Mutating a nanobody against a putative Enterobacteriaceae dehydrogenase

A protein surface that mixes acidic side chains with histidines and small nonpolar patches poses a chemical problem: a binder must cover enough of it to hold on while compensating for the water it strips from charged groups. The site considered here, on a putative dehydrogenase from Enterobacteriaceae, is such a surface. All structures and outcomes below are computed predictions, untested by experiment.

The target sequence, possibly a single domain of the protein: MTLHCAFIGFGKSTTRYHLPYVLNRKDTWHVAHIFRRHAKPEEQAPHYSHIHFTSDLDEVLGDPQVKLVIVCTHADSHFEYAKRALEAGKKCAG

The starting binder, a 113-residue nanobody: QVQLQESGGGLVQAGGSLRLSCAASGNILASDSIGWYRQAPGKEREFVAAIFSSGYTIYADSVKGRFTISRDNAKNTVYLQMNSLKPEDTAVYYCASAYPIYWGQGTQVTVSS

Structure prediction before any mutation:
Amino acid sequence: MTLHCAFIGFGKSTTRYHLPYVLNRKDTWHVAHIFRRHAKPEEQAPHYSHIHFTSDLDEVLGDPQVKLVIVCTHADSHFEYAKRALEAGKKCAG
Amino acid sequence: QVQLQESGGGLVQAGGSLRLSCAASGNILASDSIGWYRQAPGKEREFVAAIFSSGYTIYADSVKGRFTISRDNAKNTVYLQMNSLKPEDTAVYYCASAYPIYWGQGTQVTVSS
């Protein structure tokens, strides 16, 4: 059974280190959403076509299928995003 | 407090259609999504579909392509259009807000083979 996860942050930590690792584990994880404040051209890459990119964090945290949220933002916002994910009942990594 | 009332359930033949309604009352300012869940006898309640205030929708895999969720903000009502119904869709269907969670009373859907 594949578990749903989501990312908060779409910078280098996400694209170079965390996301490729999770996408190589598709028998375990499905990446449902990536939250970022502003859209980036990299989102249009074909290997991301199944991922919902959003600037509305409630679309991520309000998805009951998402069990794990991976926070990959700069340190100044990391704690608040992790706190919100835990308050929404998600497991949190990052 | 949000109060949710489901309607539109009933008995239908396999392959048929039903439209469920979820009328919301009270203050729903804290809810970013309203969704549908279902519970078959002897099973845990499972997610079916949700719609966000932005119009973004999500569906469980088992209903994608057959069910459509929509909302009418003027009537403060969310709809679940259920097409191509199967006996496996037989359940009590609940609407619910998310965060804080408020549950409706449920409406029975029975799909005969």

Numbering is sequential along each chain and follows no antibody scheme. In the starting model, the binder's CDR2 loop lies across target His33 and His52 on strands, Glu59 and Gly62 on a helix, and Asp63 in the following loop. The binder's framework residues Tyr37 and Phe47 meet target Pro64, and Phe47 also reaches target Gln65. Each trial mutates the parent sequence, meaning the best binder so far, and is judged against it.

Trial 1 makes Ser54Arg and Tyr56Asn in CDR2. The serine hydrogen-bonds to target Glu59, while the tyrosine rests against target His33, His52 and Glu59 and hydrogen-bonds to that His52. In predicted binding, the pair makes the binder far inferior to the parent sequence. The variant has no reliable placement on the target, plausibly because it gives up a broad ring and both original hydrogen bonds.

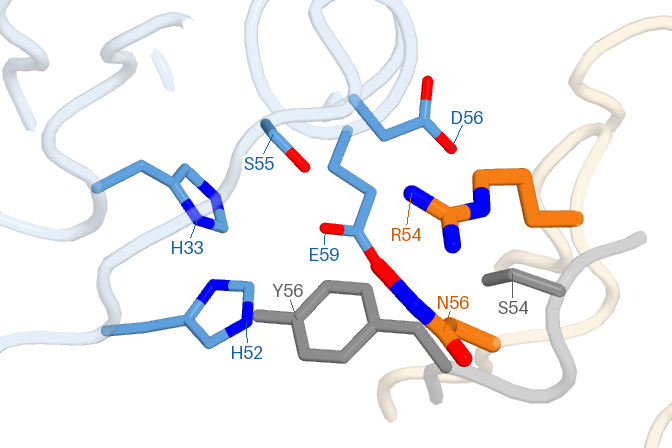
Tyr56Asn and Ser54Arg, with old side chains in gray, new ones in orange, and target residues including His33, His52 and Glu59 in blue. The close-ups each come from a single predicted structure, whose polar contacts are dashed; the text follows the consensus of the predictions, so the two can differ.

Trial 2 combines Phe52Asn and Ile58Met in CDR2, where the phenylalanine covers target Glu59 and Gly62 and the isoleucine meets target Asp63. The computed verdict is greatly reduced binding. No dependable bound arrangement emerges. Glycine leaves the helix backbone exposed, and a small amide may cover it less well than a ring, though either mutation could be responsible.

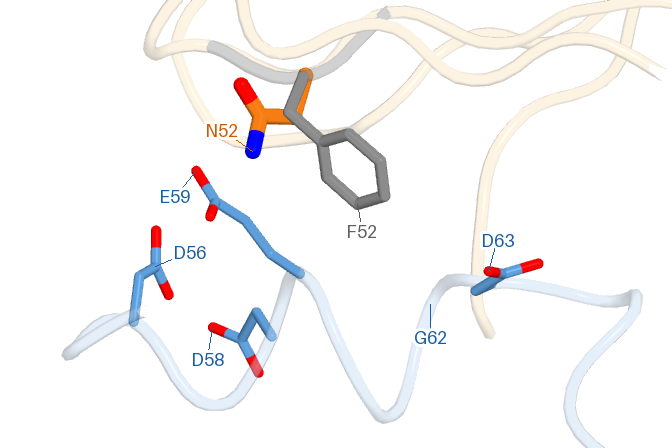
Phe52Asn, overlaid on the parent's pose, near target Glu59 and Gly62.

Trial 3 pairs Ser33Pro, at a CDR1 residue that grazes target Gly62, with Phe52Val, at the ring over target Glu59 and Gly62. Relative to the parent sequence, modelled binding deteriorates. The new contacts are uncertain, but valine may be too short to replace the ring, and proline may constrain CDR1.

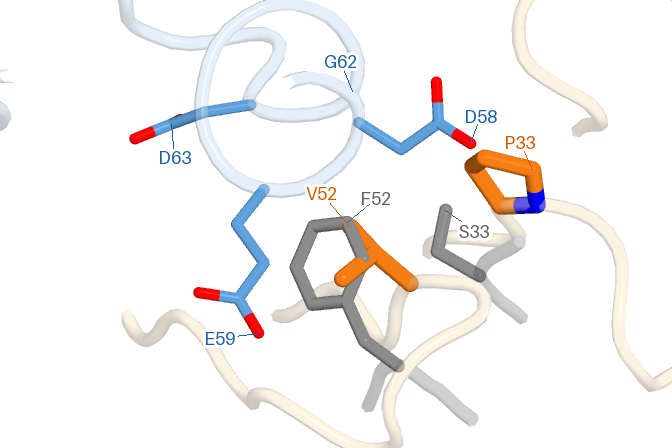
Phe52Val and Ser33Pro near target Asp58, Glu59 and Gly62.

Trial 4 replaces the same ring through Phe52Leu and adds Tyr59Ile, at a CDR2 residue in light contact with target Gln65. As a binder, this variant is expected to be much poorer than the parent sequence. Its position on the target is unresolved. Leucine is still nonpolar, so the ring's flat shape may matter, although the tyrosine is lost at the same time.

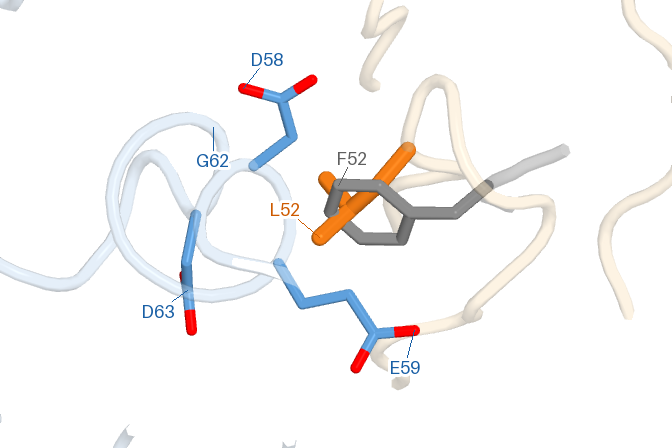
Phe52Leu beside target Glu59, Gly62 and Asp63.

Trial 5 introduces Ser33Asn in CDR1 with Ala98Ile and Tyr99Phe in CDR3. The serine brushes target Gly62, and neither CDR3 residue makes a lasting contact. The verdict is improved predicted binding, and the variant becomes the parent sequence. Binder Ile98 now sits against target Gly62, binder Phe99 against target Asp58, Leu61, Gly62 and Ala88, and binder Asn33 just reaches target Asp58. Added nonpolar bulk and the removal of a hydroxyl probably let CDR3 settle on this largely nonpolar patch, but no one mutation can be credited.

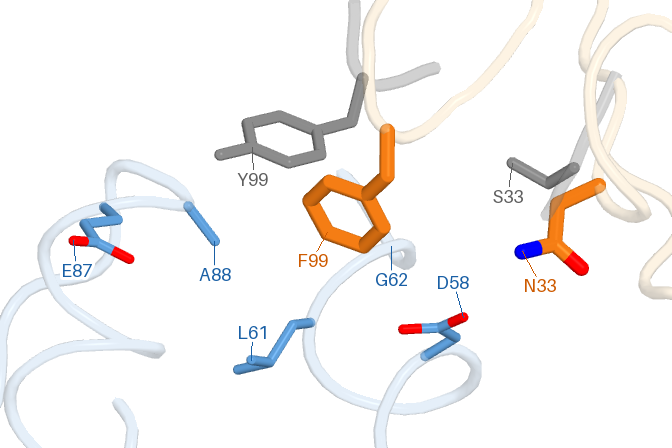
Tyr99Phe and Ser33Asn with target Asp58, Leu61, Gly62 and Ala88.

Trial 6 makes Asn33Arg, Tyr56Asp and Phe99Ile, altering the light touch on target Asp58, the ring on the target histidines and the ring beside target Leu61. Against the new parent sequence, computed binding deteriorates sharply. No trustworthy complex results. Two aromatic contacts are at stake, and the new aspartate may also repel target Glu59.

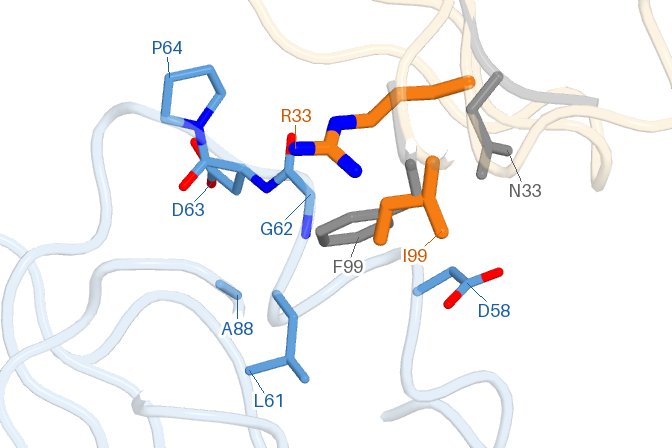
Phe99Ile and Asn33Arg, overlaid on the parent's pose, near target Asp58, Leu61 and Gly62.

Trial 7 tests Asn33Asp and Ile58Trp, whose original side chains skim target Asp58 and lean on target Asp63, respectively. In modelled binding, the pair leaves the binder far below the parent sequence. The variant cannot be placed with confidence. An added carboxylate near an acidic helix could explain this, as could an indole too bulky for the isoleucine's space.

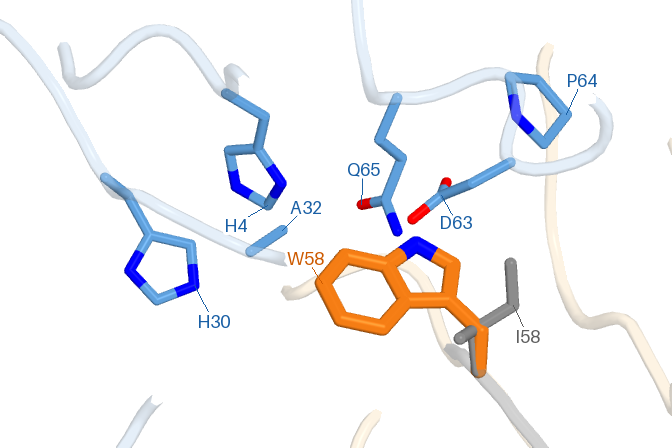
Ile58Trp, overlaid on the parent's pose, near target Asp63, Pro64 and Gln65.

Trial 8 combines Tyr56Asn, at the contact with target His33, His52 and Glu59, and Phe99Tyr, at the patch around target Leu61. The predicted verdict is severely reduced binding. Contacts cannot be assigned. The restored hydroxyl may be costly to bury, but Tyr56Asn also features in the large loss of trial 1 and may suffice alone.

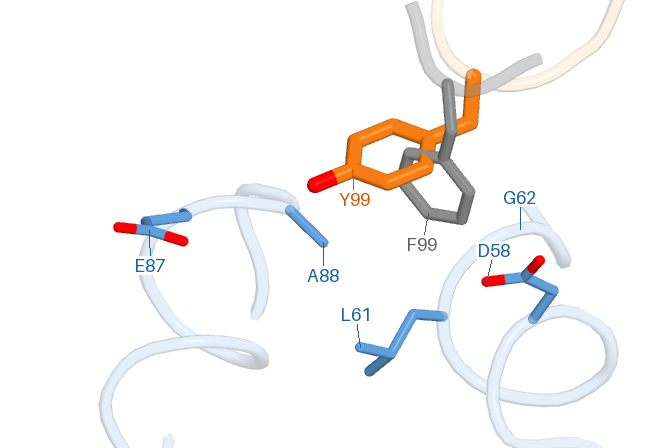
Phe99Tyr with target Leu61, Gly62, Glu87 and Ala88.

Trial 9 makes Phe52Lys and Ile58Asn. In this parent the phenylalanine spans target Asp58, Glu59 and Gly62, and the isoleucine adjoins target Asp63. Binding is predicted to fall steeply. With no settled complex to inspect, the inference is that a positive charge near the target's acids does not make up for two lost nonpolar side chains.

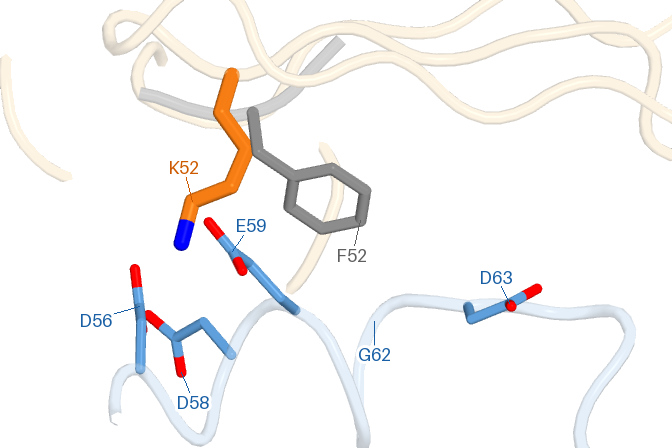
Phe52Lys, overlaid on the parent's pose, near target Asp58, Glu59 and Gly62.

Trial 10 introduces Pro100Arg and Ile101Glu at CDR3 positions with no persistent target contact. In predicted binding, these mutations make the binder superior to the parent sequence, and both are carried forward. Binder Arg100 only grazes target Pro64, and binder Glu101 makes no stable contact. Binder Phe52 meanwhile loses its packing against target Gly62, as does binder Phe99 against target Ala88. The contacts do not explain the gain.

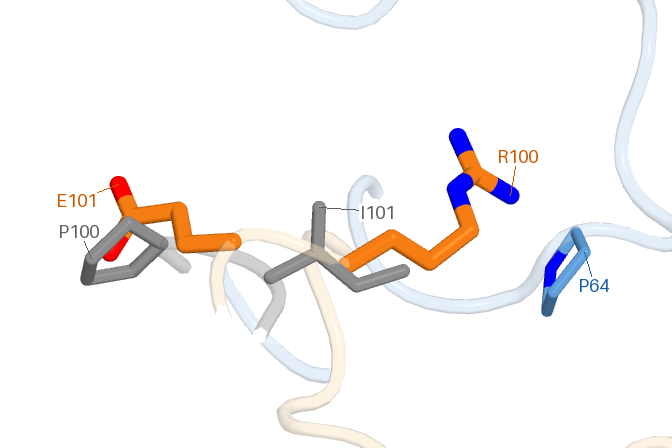
Pro100Arg and Ile101Glu near target Pro64, with the earlier binder overlaid on the new pose.

Trial 11 pairs Phe52Asn, at the ring now on target Asp58 and Glu59, with Ile98His, at the side chain on target Gly62. The computed verdict is much weaker binding. The bound geometry is uncertain, perhaps because two nonpolar contacts with the same helix become polar together.

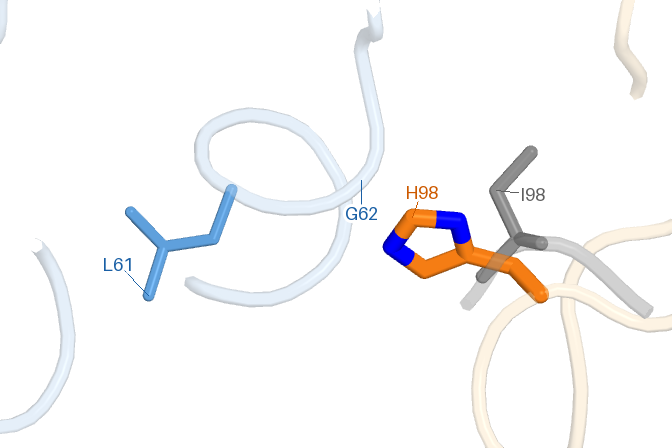
Ile98His, overlaid on the parent's pose, beside target Leu61 and Gly62.

Trial 12 makes Tyr56Pro and Arg100Leu. The tyrosine lies on target His33, His52 and Glu59, whereas the arginine scarcely reaches target Pro64. Relative to the parent sequence, expected binding deteriorates greatly. No reliable placement is found. Proline is the likelier cause, since it removes the more extensive contact and may distort CDR2.

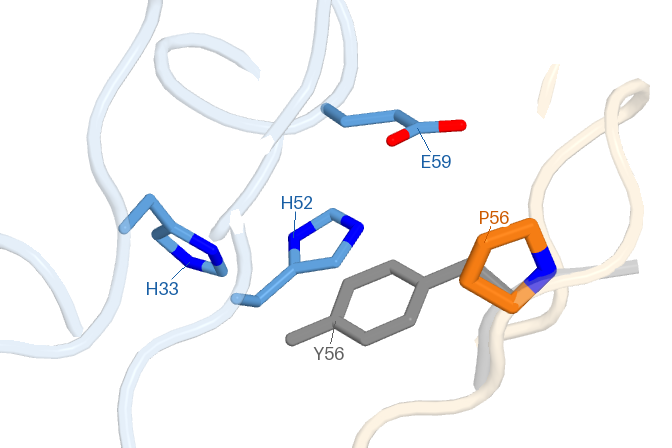
Tyr56Pro, overlaid on the parent's pose, with target His33, His52 and Glu59.

Trial 13 tests Ser54His and Tyr59Thr. The serine hydrogen-bonds to target Glu59, and the tyrosine now has a backbone hydrogen bond with target Gln65. In computed binding, the variant is inferior to the parent sequence. Both bonds disappear, leaving the histidine brushing target Asp56 and Glu59 and the threonine brushing target Gln65. Their loss is a likely reason, and serine may fit beside the carboxylate more easily than a ring does.

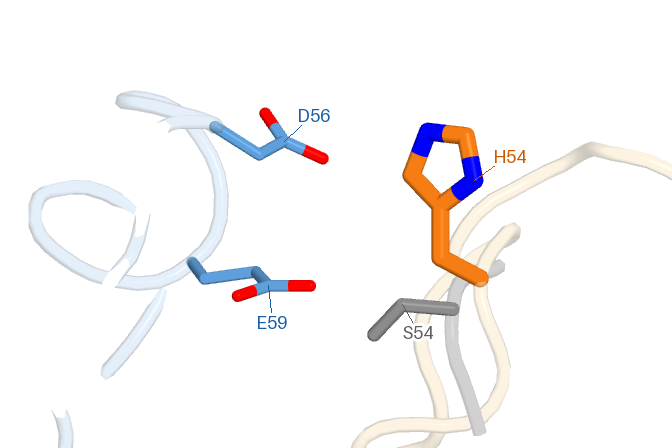
Ser54His beside target Asp56 and Glu59.

Trial 14 combines Tyr56Arg and Tyr59Phe, changing the ring on target His33, His52 and Glu59 and the residue bonded to target Gln65. The modelled verdict is strongly reduced binding. The arginine packs against target His52 alone, and the phenylalanine only skims target Gln65, without the backbone bond. Despite a charge complementary to the glutamate, a flexible arginine apparently cannot reproduce the tyrosine's coverage.

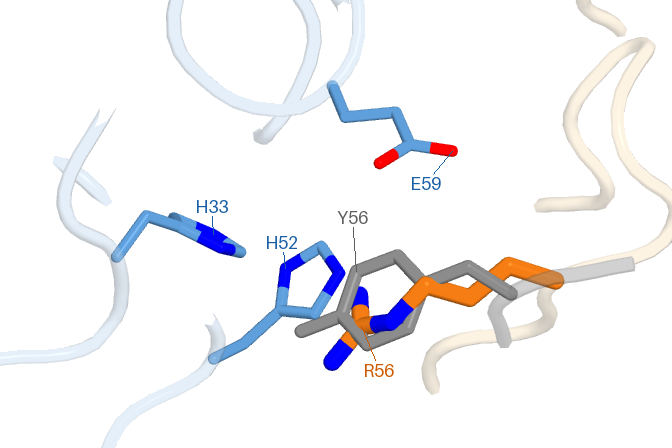
Tyr56Arg with target His33, His52 and Glu59.

Trial 15 makes Tyr59Trp, at the backbone bond to target Gln65, and Phe99Gly, at the ring on target Asp58, Leu61 and Gly62. Compared with the parent sequence, predicted binding declines. The tryptophan keeps the bond and binder Phe52 regains target Gly62, but the new glycine holds no lasting contact. The missing CDR3 ring is therefore the more probable cause.

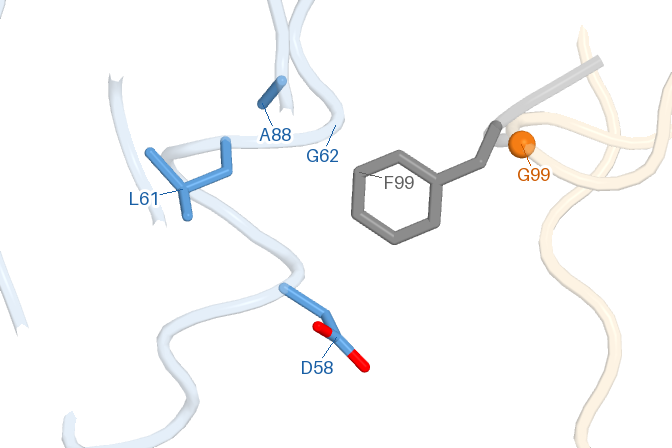
Phe99Gly with target Asp58, Leu61, Gly62 and Ala88.

Trial 16 introduces Ser31Ala and Asp32Lys in CDR1. Neither residue contacts the target consistently in this parent, although the aspartate lies against the like-charged target Asp58 in the starting model. The pair is predicted to bind better than the parent sequence, and both mutations are kept. Binder Lys32 lightly touches target Asp58, binder Ala31 makes no regular contact, and binder Tyr37 no longer packs against target Pro64. Reversing a charge near an acidic surface plausibly turns repulsion into attraction, though the lysine is not tested alone.

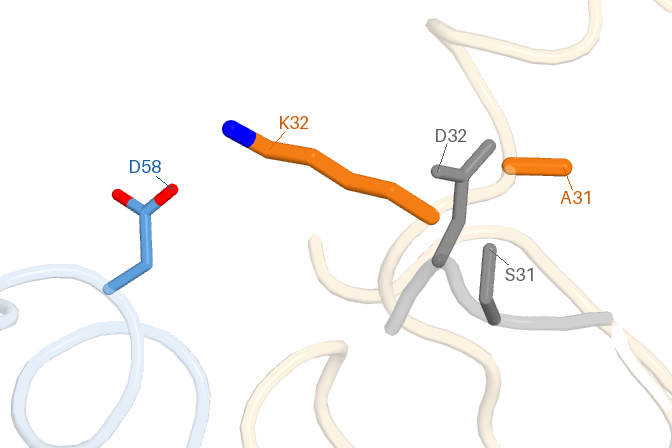
Asp32Lys and Ser31Ala near target Asp58.

Trial 17 pairs Lys32Arg, at that light contact with target Asp58, and Tyr56Thr, at the ring that covers target His33, His52 and Glu59 and hydrogen-bonds to that His52. The verdict is reduced predicted binding. The arginine has no sustained contact. The threonine meets target His52 and Glu59 and hydrogen-bonds to the glutamate, but loses target His33 and the bond to target His52. This partial replacement may explain why the loss is smaller than in the other trials that mutate this tyrosine.

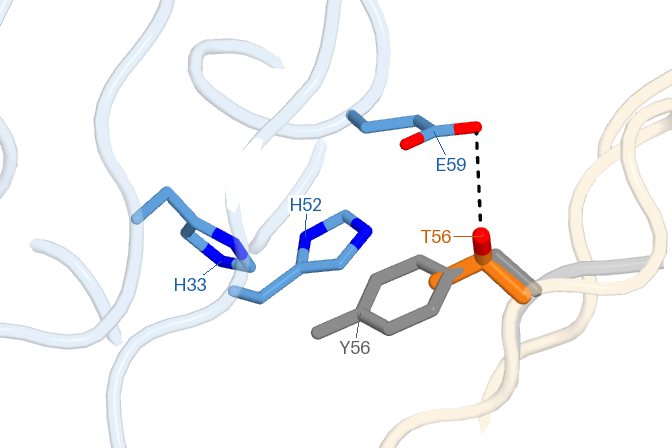
Tyr56Thr with target His33, His52 and Glu59.

The best design is that of trial 16, carrying Ser31Ala, Asp32Lys, Ser33Asn, Ala98Ile, Tyr99Phe, Pro100Arg and Ile101Glu. It is predicted to bind far better than the starting nanobody, and its interface is modelled with confidence.

Its sequence: QVQLQESGGGLVQAGGSLRLSCAASGNILAAKNIGWYRQAPGKEREFVAAIFSSGYTIYADSVKGRFTISRDNAKNTVYLQMNSLKPEDTAVYYCASIFREYWGQGTQVTVSS

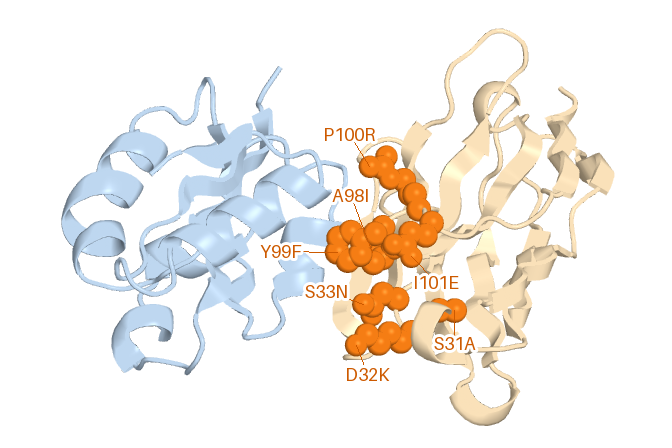
The final complex, with the target in pale blue, the binder in pale orange and side chains that differ from the start as orange spheres.

For this target, the predictions favor aromatic coverage supported by well-placed hydrogen bonds. In the binder's CDR2, that means Phe52 on target Asp58 and Glu59, a small hydroxyl at position 54 for target Glu59, and Tyr56 across target His33, His52 and Glu59. The target's loop is held by an aliphatic binder Ile58 on target Asp63, framework Phe47 on target Pro64 and Gln65, and a backbone bond from binder position 59 to target Gln65, seen with tyrosine or tryptophan. In CDR3, they favor nonpolar Ile98 and Phe99 over the patch at target Leu61 and Gly62.

Positive charge appears acceptable at the rim, at binder positions 32 and 100, but not as a substitute for a contacting ring. The predictions disfavor removing the rings at binder positions 52, 56 and 99, and suggest avoiding acids close to target Asp58 and Glu59. Because every trial changes several residues together, these preferences for individual positions remain inferences.